Single-residue replacements in a minibinder against an Oleiphilus DUF7684 protein

The starting design was a helical minibinder of 66 residues, modelled with its second and third helices lying across a DUF7684 domain-containing protein from an unclassified Oleiphilus. The target sequence may represent one domain of that protein. Structures and binding outcomes alike were computed, and none was measured.

Target sequence: MSLDLLCRYHNDAVYACFLPSFDQSIPTFDIGSQHFICFIGGDFRPISDGKLARLASDLLAQGACYFVCWGSDSERFHDLIEDMLLGDVARSAEEAIVMNSWHVYSDLSEALLFFLCHASPSSSYTEQSISRVAITLAQEDNSKIIQTFLSQPELYVD

Starting binder sequence: MVEKLKAIIKLIKKATSEEEARELYIEFMKDIIKVKDKEESSELLEKFLLAVRKTRKRIKKEEKKQ

A model of the two together, with the target as the first chain:
């Protein structure tokens, strides 16, 4: 399992990662920035709350500052993240506000447009550049679409 | 469009049910991708998503009292 650099979009390095299974921890990302905007796409229905909470916790620990949750039952994953942010007082004391959105009624291309062009760190972050990481859960067809879109974003963005 | 999105931000702050909040959320998220100025959309998104977070916490707390 590897993290693939797909492009640089307006100073942001854009990566993709395919997770074929939920039974293993995500890899340690070697992305060169302290924080990243994270797209997570898939069918969340068969995944337990415990596994989703572990996924969210691992991403937060690696510097996720914005979650773009796309797919079936993505609101549940979003809500688990919200519960973690509420319960993690020590992290919020650093005044870094983690942004979070779910996208059930968007098709994949609209969600990727949102991820590239509209998602940005909250005003509490001061970094000049940030990485974007798109994670696909289990669905190889979606992973191919994501890689195609993010390898040549100029074809899809006005 | 921006005026419509600003109005939705005001409405979500006053929403009293999960259904009302969800309807406003869906409407906002469908329209925000139409805002071409990235700095403007980012500012509107931050205000909106933080308002959603606060509103959903309030609604959830009120439901527990009942």
């Amino acid at each position: 399992m590897s993290l693939d650099l797909l492009c640089r979009y307006h100073n942001d390095a854009v990566y993709a990662c395919f997770l074929p299974s939920f039974d293993q921890s995500i890899p340690t990302f070697d992305i060169g920035s302290q924080h990243f905007i994270c797209f997570i796409g898939g069918d969340f229905r068969p995944i337990s709350d415990g596994k989703l909470a572990r996924l969210a916790s691992d991403l937060l620990a690696q510097g996720a500052c914005y979650f773009v949750c796309w797919g079936s039952d993505s609101e549940r994953f979003h809500d688990l993240i919200e519960d973690m942010l509420l319960g993690d007082v020590a992290r919020s004391a650093e005044e870094a506000i983690v942004m979070n959105s779910w996208h059930v009624y968007s098709d994949l291309s609209e969600a990727l447009l949102f991820f590239l062009c509209h998602a940005s760190p909250s005003s509490s972050y001061t970094e000049q550049s940030i990485s974007r990481v798109a994670i696909t859960l289990a669905q190889e067809d979606n992973s191919k679409i994501i890689q195609t879109f993010l390898s040549q974003p100029e074809l899809y963005v006005d | 469009m921006v005026e419509k999105l600003k109005a939705i931000i005001k409405l979500i702050k006053k929403a009293t049910s999960e259904e009302e909040a969800r309807e406003l959320y869906i409407e906002f998220m469908k329209d925000i991708i139409k805002v071409k100025d990235k700095e403007e959309s980012s500012e509107l998104l931050e205000k909106f998503l933080l308002a959603v977070r606060k509103t959903r916490k309030r609604i959830k707390k009120e439901e527990k009292k009942q």

From binder helix 2, Y25 and I26 lay against target W102 and Y105, while M29, I32 and I33 gathered around target F114. Along helix 3, binder S41, S42 and L45 met the region of target H118 and S120, and E46, L49 and L50 covered the strand residue M99. Binder R22, R53 and R56 formed salt bridges with a target helix bearing E75, D79 and E82. Each round made one replacement in the parent sequence, meaning the best design up to that point, and was judged against it.

Round 1. R22S shortened a helix 2 arginine that had formed a salt bridge with target E75. The variant ranked about level with the parent sequence, which was retained. Serine made no consistent contact with the target, suggesting that the ion pair contributed little. Exposed salt bridges often gain little over the interactions that their partners would otherwise make with water.

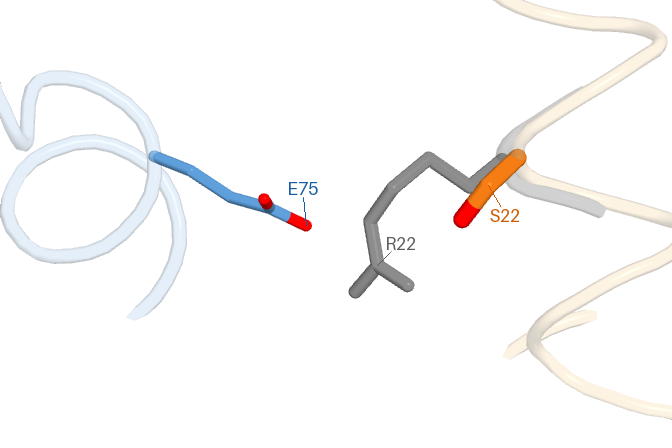
R22S beside target E75, with the old side chain in gray, the new one in orange and target residues in blue. Throughout, dashed lines are the polar contacts of just the one model drawn; the text counts only contacts that most of the models share.

Round 2. R22K offered target E75 a different positive partner in place of the same arginine. Predicted affinity was essentially unchanged, and the replacement was not kept. Lysine preserved the salt bridge, but with the bridge present or absent the designs had fared alike, so the charge seemed optional.

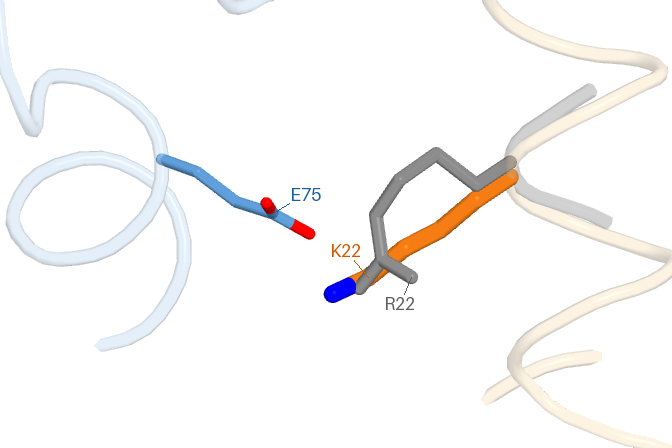
R22K and target E75.

Round 3. Y25L replaced the helix 2 tyrosine that rested against target W102 and formed a hydrogen bond with its backbone. Predicted affinity decreased sharply, and tyrosine was retained. Leucine still touched W102, but its side chain has neither an aromatic ring nor a hydrogen-bonding group. Nonpolar contact alone appeared insufficient, although this replacement could not separate the value of the ring from that of the hydroxyl.

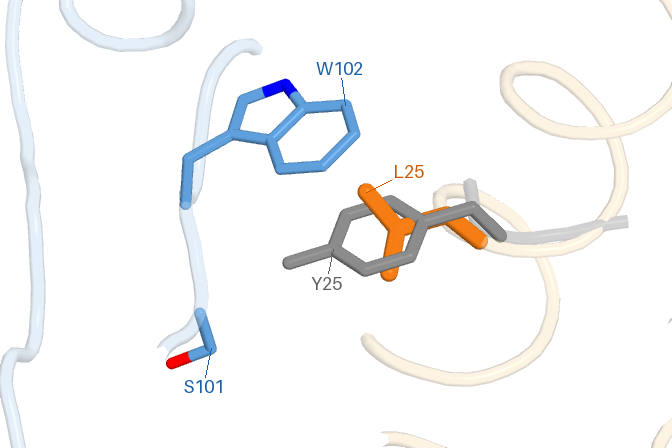
Y25L with target S101 and W102.

Round 4. R22Y put an aromatic residue in place of the arginine paired with target E75. The ranking hardly moved, leaving the parent sequence in place. The tyrosine lay against target W102 and the salt bridge was gone. Small, charged and aromatic side chains had now given similar results, consistent with a permissive position.

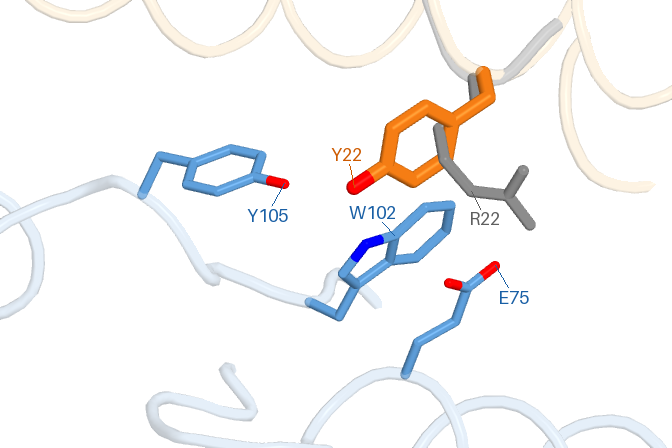
R22Y among target E75, W102 and Y105.

Round 5. S41T added a methyl group to the helix 3 serine that was hydrogen-bonded to target H118. No appreciable change in predicted affinity followed, and serine stayed. Threonine only grazed H118 and did not reproduce the hydrogen bond, which implied that this bond was dispensable.

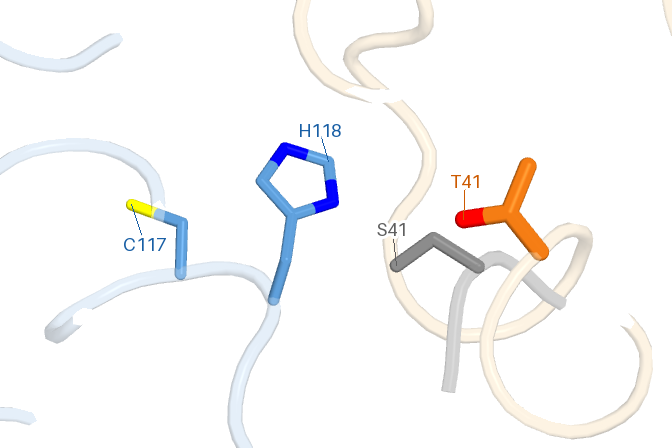
S41T near target C117 and H118.

Round 6. L49F enlarged a helix 3 leucine seated against target M99 and S101. This design ranked lower and was discarded. Phenylalanine kept both partners and also reached target Y66 and F114, while binder R22 and I26 gained contact with target W102. However, binder L50 shifted from target M99 to I97, and R53 lost its close packing with target E82. The ring may have been too bulky for the space, gaining neighbours at the expense of the fit further along the helix.

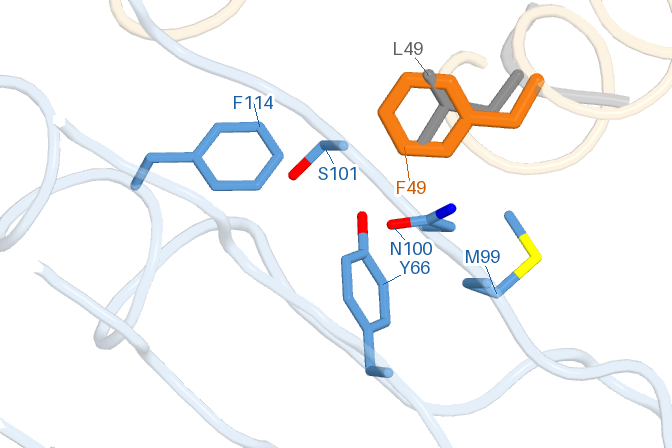
L49F surrounded by target Y66, M99, N100, S101 and F114.

Round 7. E46K reversed the charge of a helix 3 glutamate that touched target M99, S122 and S123 and made hydrogen bonds to the side chain and backbone of S123. The result was a near tie with the parent sequence, which was kept. Lysine retained only the M99 contact, and binder R22 came against target W102. The bonds to the serine-rich loop apparently offered little net benefit, perhaps because water could satisfy the same groups.

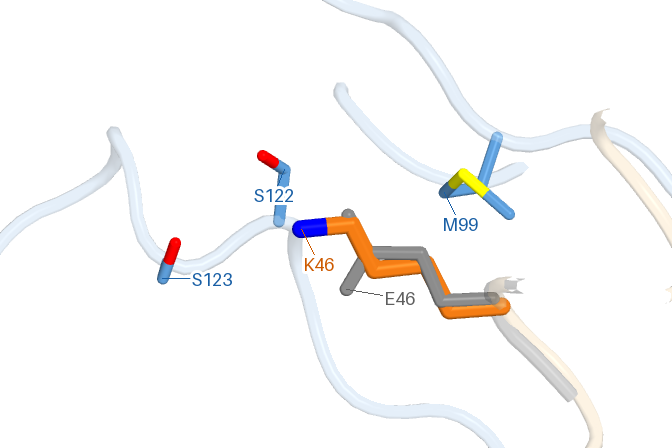
E46K with target M99, S122 and S123.

Round 8. E46R placed arginine at the same site, where glutamate had spanned target M99 and the loop serines. Predicted affinity neither increased nor decreased appreciably, so glutamate remained. Arginine, like lysine, touched only M99. All three residues have methylene groups that can lie against a methionine, and that shared feature may have mattered more than their charge.

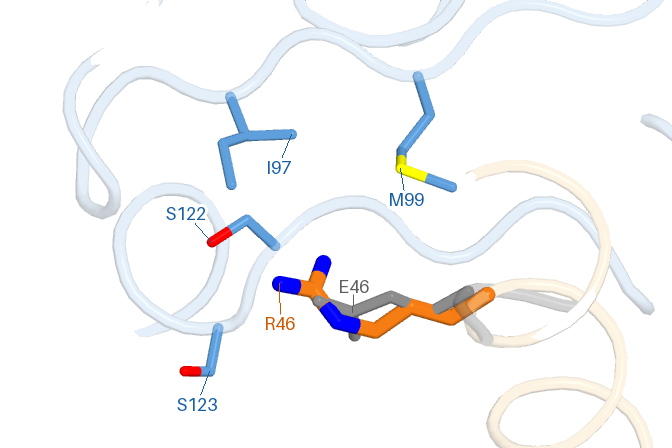
E46R with target I97, M99, S122 and S123.

Round 9. Y25W introduced a larger aromatic residue where tyrosine had contacted target W102 and bonded to its backbone. The variant ranked lower and was set aside. Tryptophan maintained both interactions and added contact with target S101, and binder R22 also met W102, so the contacts did not explain the decline. One possibility was that the indole, with its different shape and donor position, could make the hydrogen bond only in a less favorable geometry.

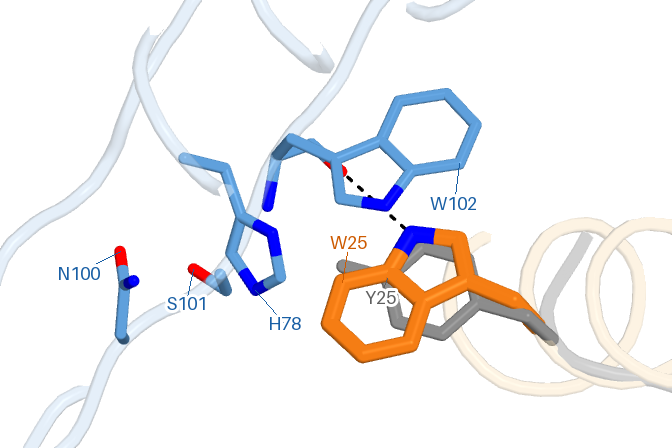
Y25W alongside target H78, N100, S101 and W102.

Round 10. M29I exchanged a helix 2 methionine, which lay against target F114, for a branched residue of similar size. Predicted affinity increased, and the variant became the parent sequence. Isoleucine kept F114 and added target H103. Elsewhere, binder R22 met target W102, S41 settled against target H118, and S42 formed a hydrogen bond to the H118 backbone. Being less flexible than methionine, isoleucine may have filled the space by these aromatic rings at a smaller entropic cost and helped to seat both helices.

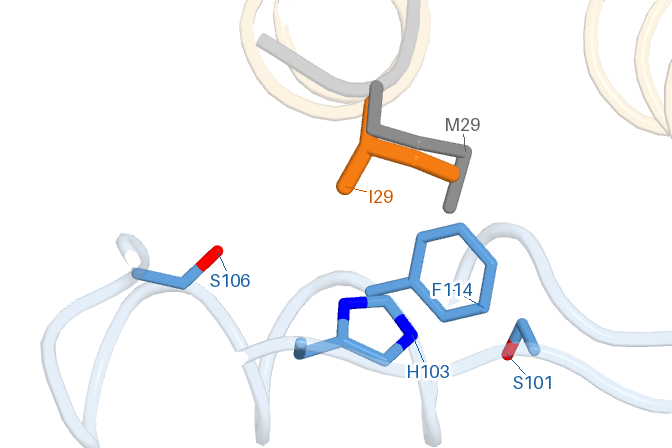
M29I among target S101, H103, S106 and F114.

Round 11. L45V trimmed a helix 3 leucine in contact with target F114 and H118. The two designs ranked about equally, and the M29I parent sequence continued. Valine reached only F114; binder I29 also lost its contact with F114, and S42 its bond to the target H118 backbone. The site evidently tolerated a smaller hydrophobic residue, and neither of those lost contacts seemed essential to the preceding gain.

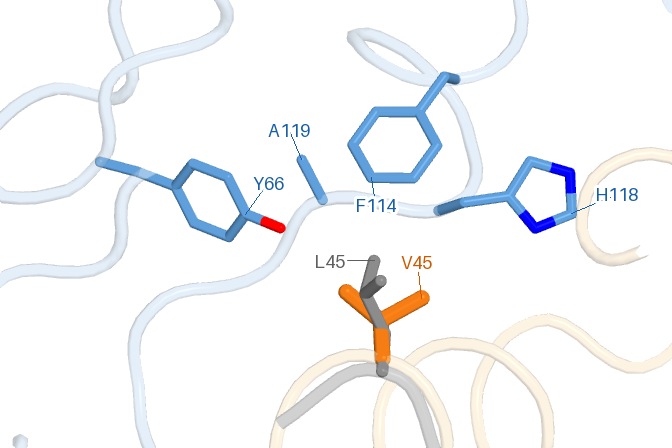
L45V with target Y66, F114, H118 and A119.

Round 12. K57F replaced a lysine late in helix 3 that leaned on target L86. Predicted affinity stayed much the same, and the replacement was dropped. Phenylalanine touched L86 and gained no other partner. At this edge of the interface, the aliphatic part of lysine probably served about as well as a ring.

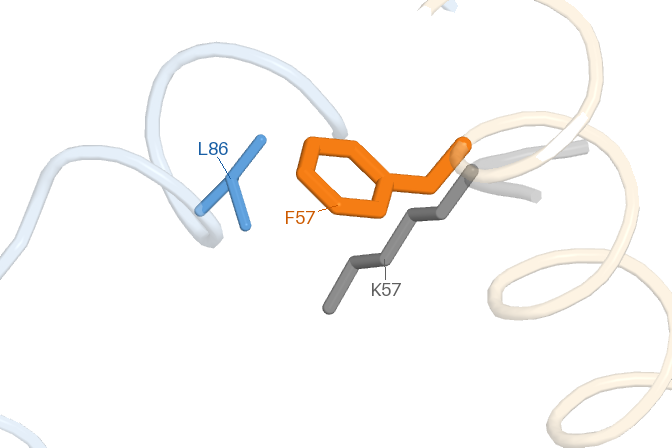
K57F and target L86.

Round 13. K38Y replaced a lysine near the start of helix 3 that, in the parent sequence, touched target C117. The design ranked higher and was adopted, so the parent sequence now carried M29I+K38Y. Tyrosine retained C117 and extended to target H118 and V157, while binder S42 lost its hydrogen bonds to target S120 and the H118 backbone. The broad ring plausibly buried enough additional surface to outweigh those polar losses. Unlike the phenylalanine at position 57, it had found new neighbours to cover.

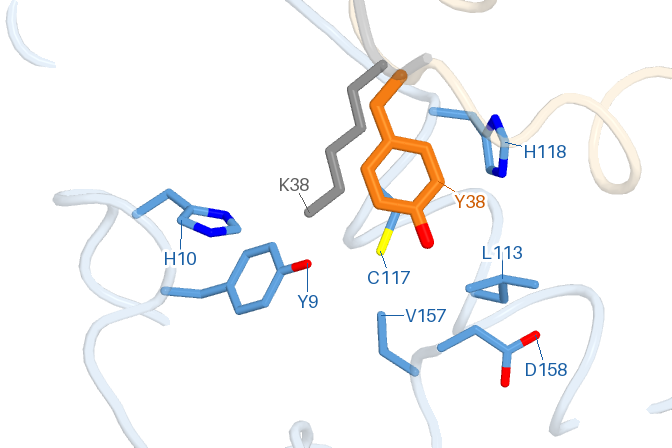
K38Y amid target Y9, H10, L113, C117, H118, V157 and D158.

Round 14. R22S was tested in the M29I+K38Y background, where the arginine both paired with target E75 and lay against target W102. The ranking showed no real difference, and arginine was retained. Serine again had no persistent partner, and binder I29 lost contact with target F114. This suggested that the W102 contact acquired by R22 was, like its salt bridge, of little consequence.

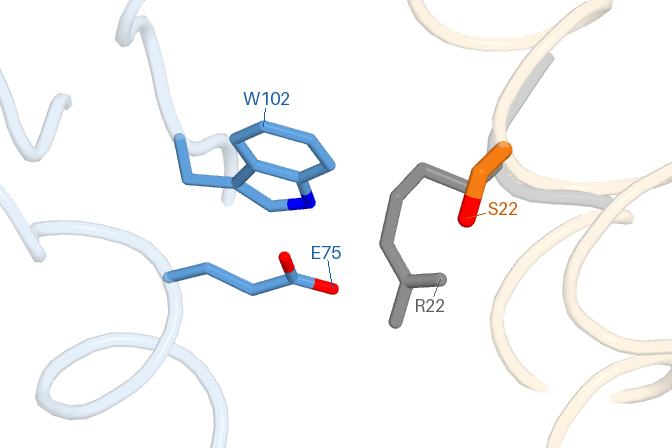
R22S with target E75 and W102.

Round 15. Y25R put a long, charged side chain in place of the tyrosine that sat against target W102 and bonded to its backbone. The variant ranked far lower and was rejected. The binder was modelled in a different pose, with the arginine touching target M84 and L86 and hydrogen-bonded to the M84 backbone. Together with the leucine and tryptophan results, this suggested that tyrosine anchored the original pose through its particular combination of ring size and hydroxyl placement.

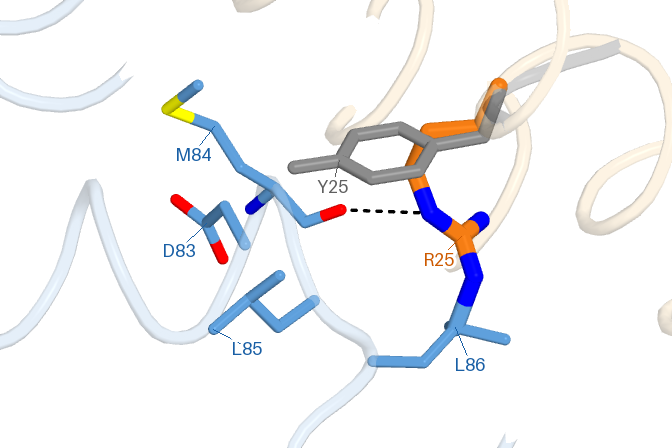
Y25R near target D83, M84, L85 and L86, with the old binder superimposed on the new pose.

Round 16. I32V removed one carbon from a helix 2 isoleucine adjoining target F114. Predicted affinity held steady, and the parent sequence was unchanged. Valine preserved the F114 contact, so the extra length of isoleucine appeared unnecessary.

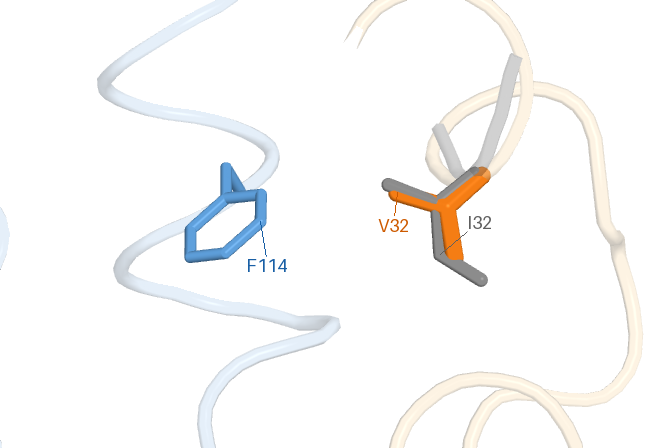
I32V and target F114.

Round 17. S41P replaced the helix 3 serine that now both rested against target H118 and formed a hydrogen bond with it. Predicted affinity decreased, and the variant was not carried forward. Proline made no lasting target contact, binder I33 lost target H118, and Y38 lost target V157. Because threonine had given up the hydrogen bond without penalty in the starting design, the likelier cause lay in the backbone. Proline lacks an amide hydrogen and restricts the chain, and it may have disturbed the part of helix 3 that presented Y38.

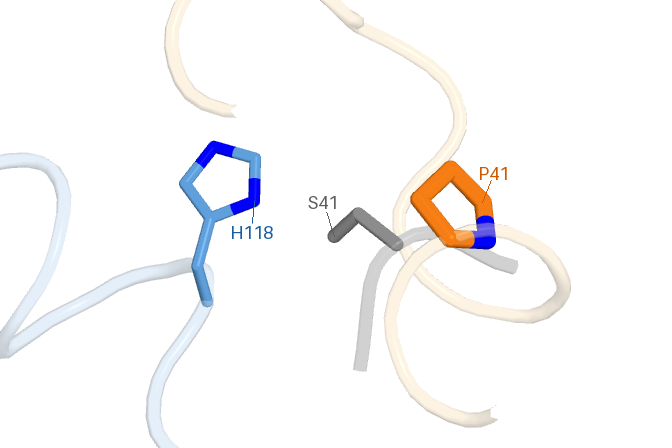
S41P and target H118.

The best design overall was M29I+K38Y. It ranked higher than the starting design, and its interface was predicted with confidence.

Final binder sequence: MVEKLKAIIKLIKKATSEEEARELYIEFIKDIIKVKDYEESSELLEKFLLAVRKTRKRIKKEEKKQ

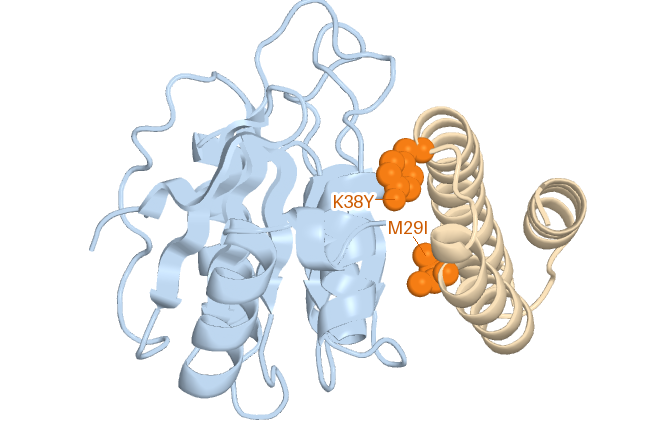
The final complex, with the target in pale blue, the binder in pale orange and the side chains of M29I+K38Y as orange spheres.

For this target, the predictions favored a binder anchored by tyrosine at position 25, with its ring against target W102 and its hydroxyl bonded to that residue's backbone. They favored isoleucine over methionine at 29, beside target H103 and F114, and tyrosine over lysine at 38, covering target C117, H118 and V157. Leucine suited position 49, over target M99 and S101, better than phenylalanine did. Binder positions 32 and 45 completed the hydrophobic cover of target F114, and each accepted valine.

The predictions were largely indifferent to the replacements tried at binder positions 22, 46 and 57, and to threonine at 41. Binder I26, I33 and L50, and the salt bridges from R53 and R56 to the acidic target helix, remained in the final interface but were not tested by replacement. The changes to avoid, by the same predictions, were leucine or arginine at 25 above all, followed by tryptophan at 25, a bulky ring at 49 and proline at 41.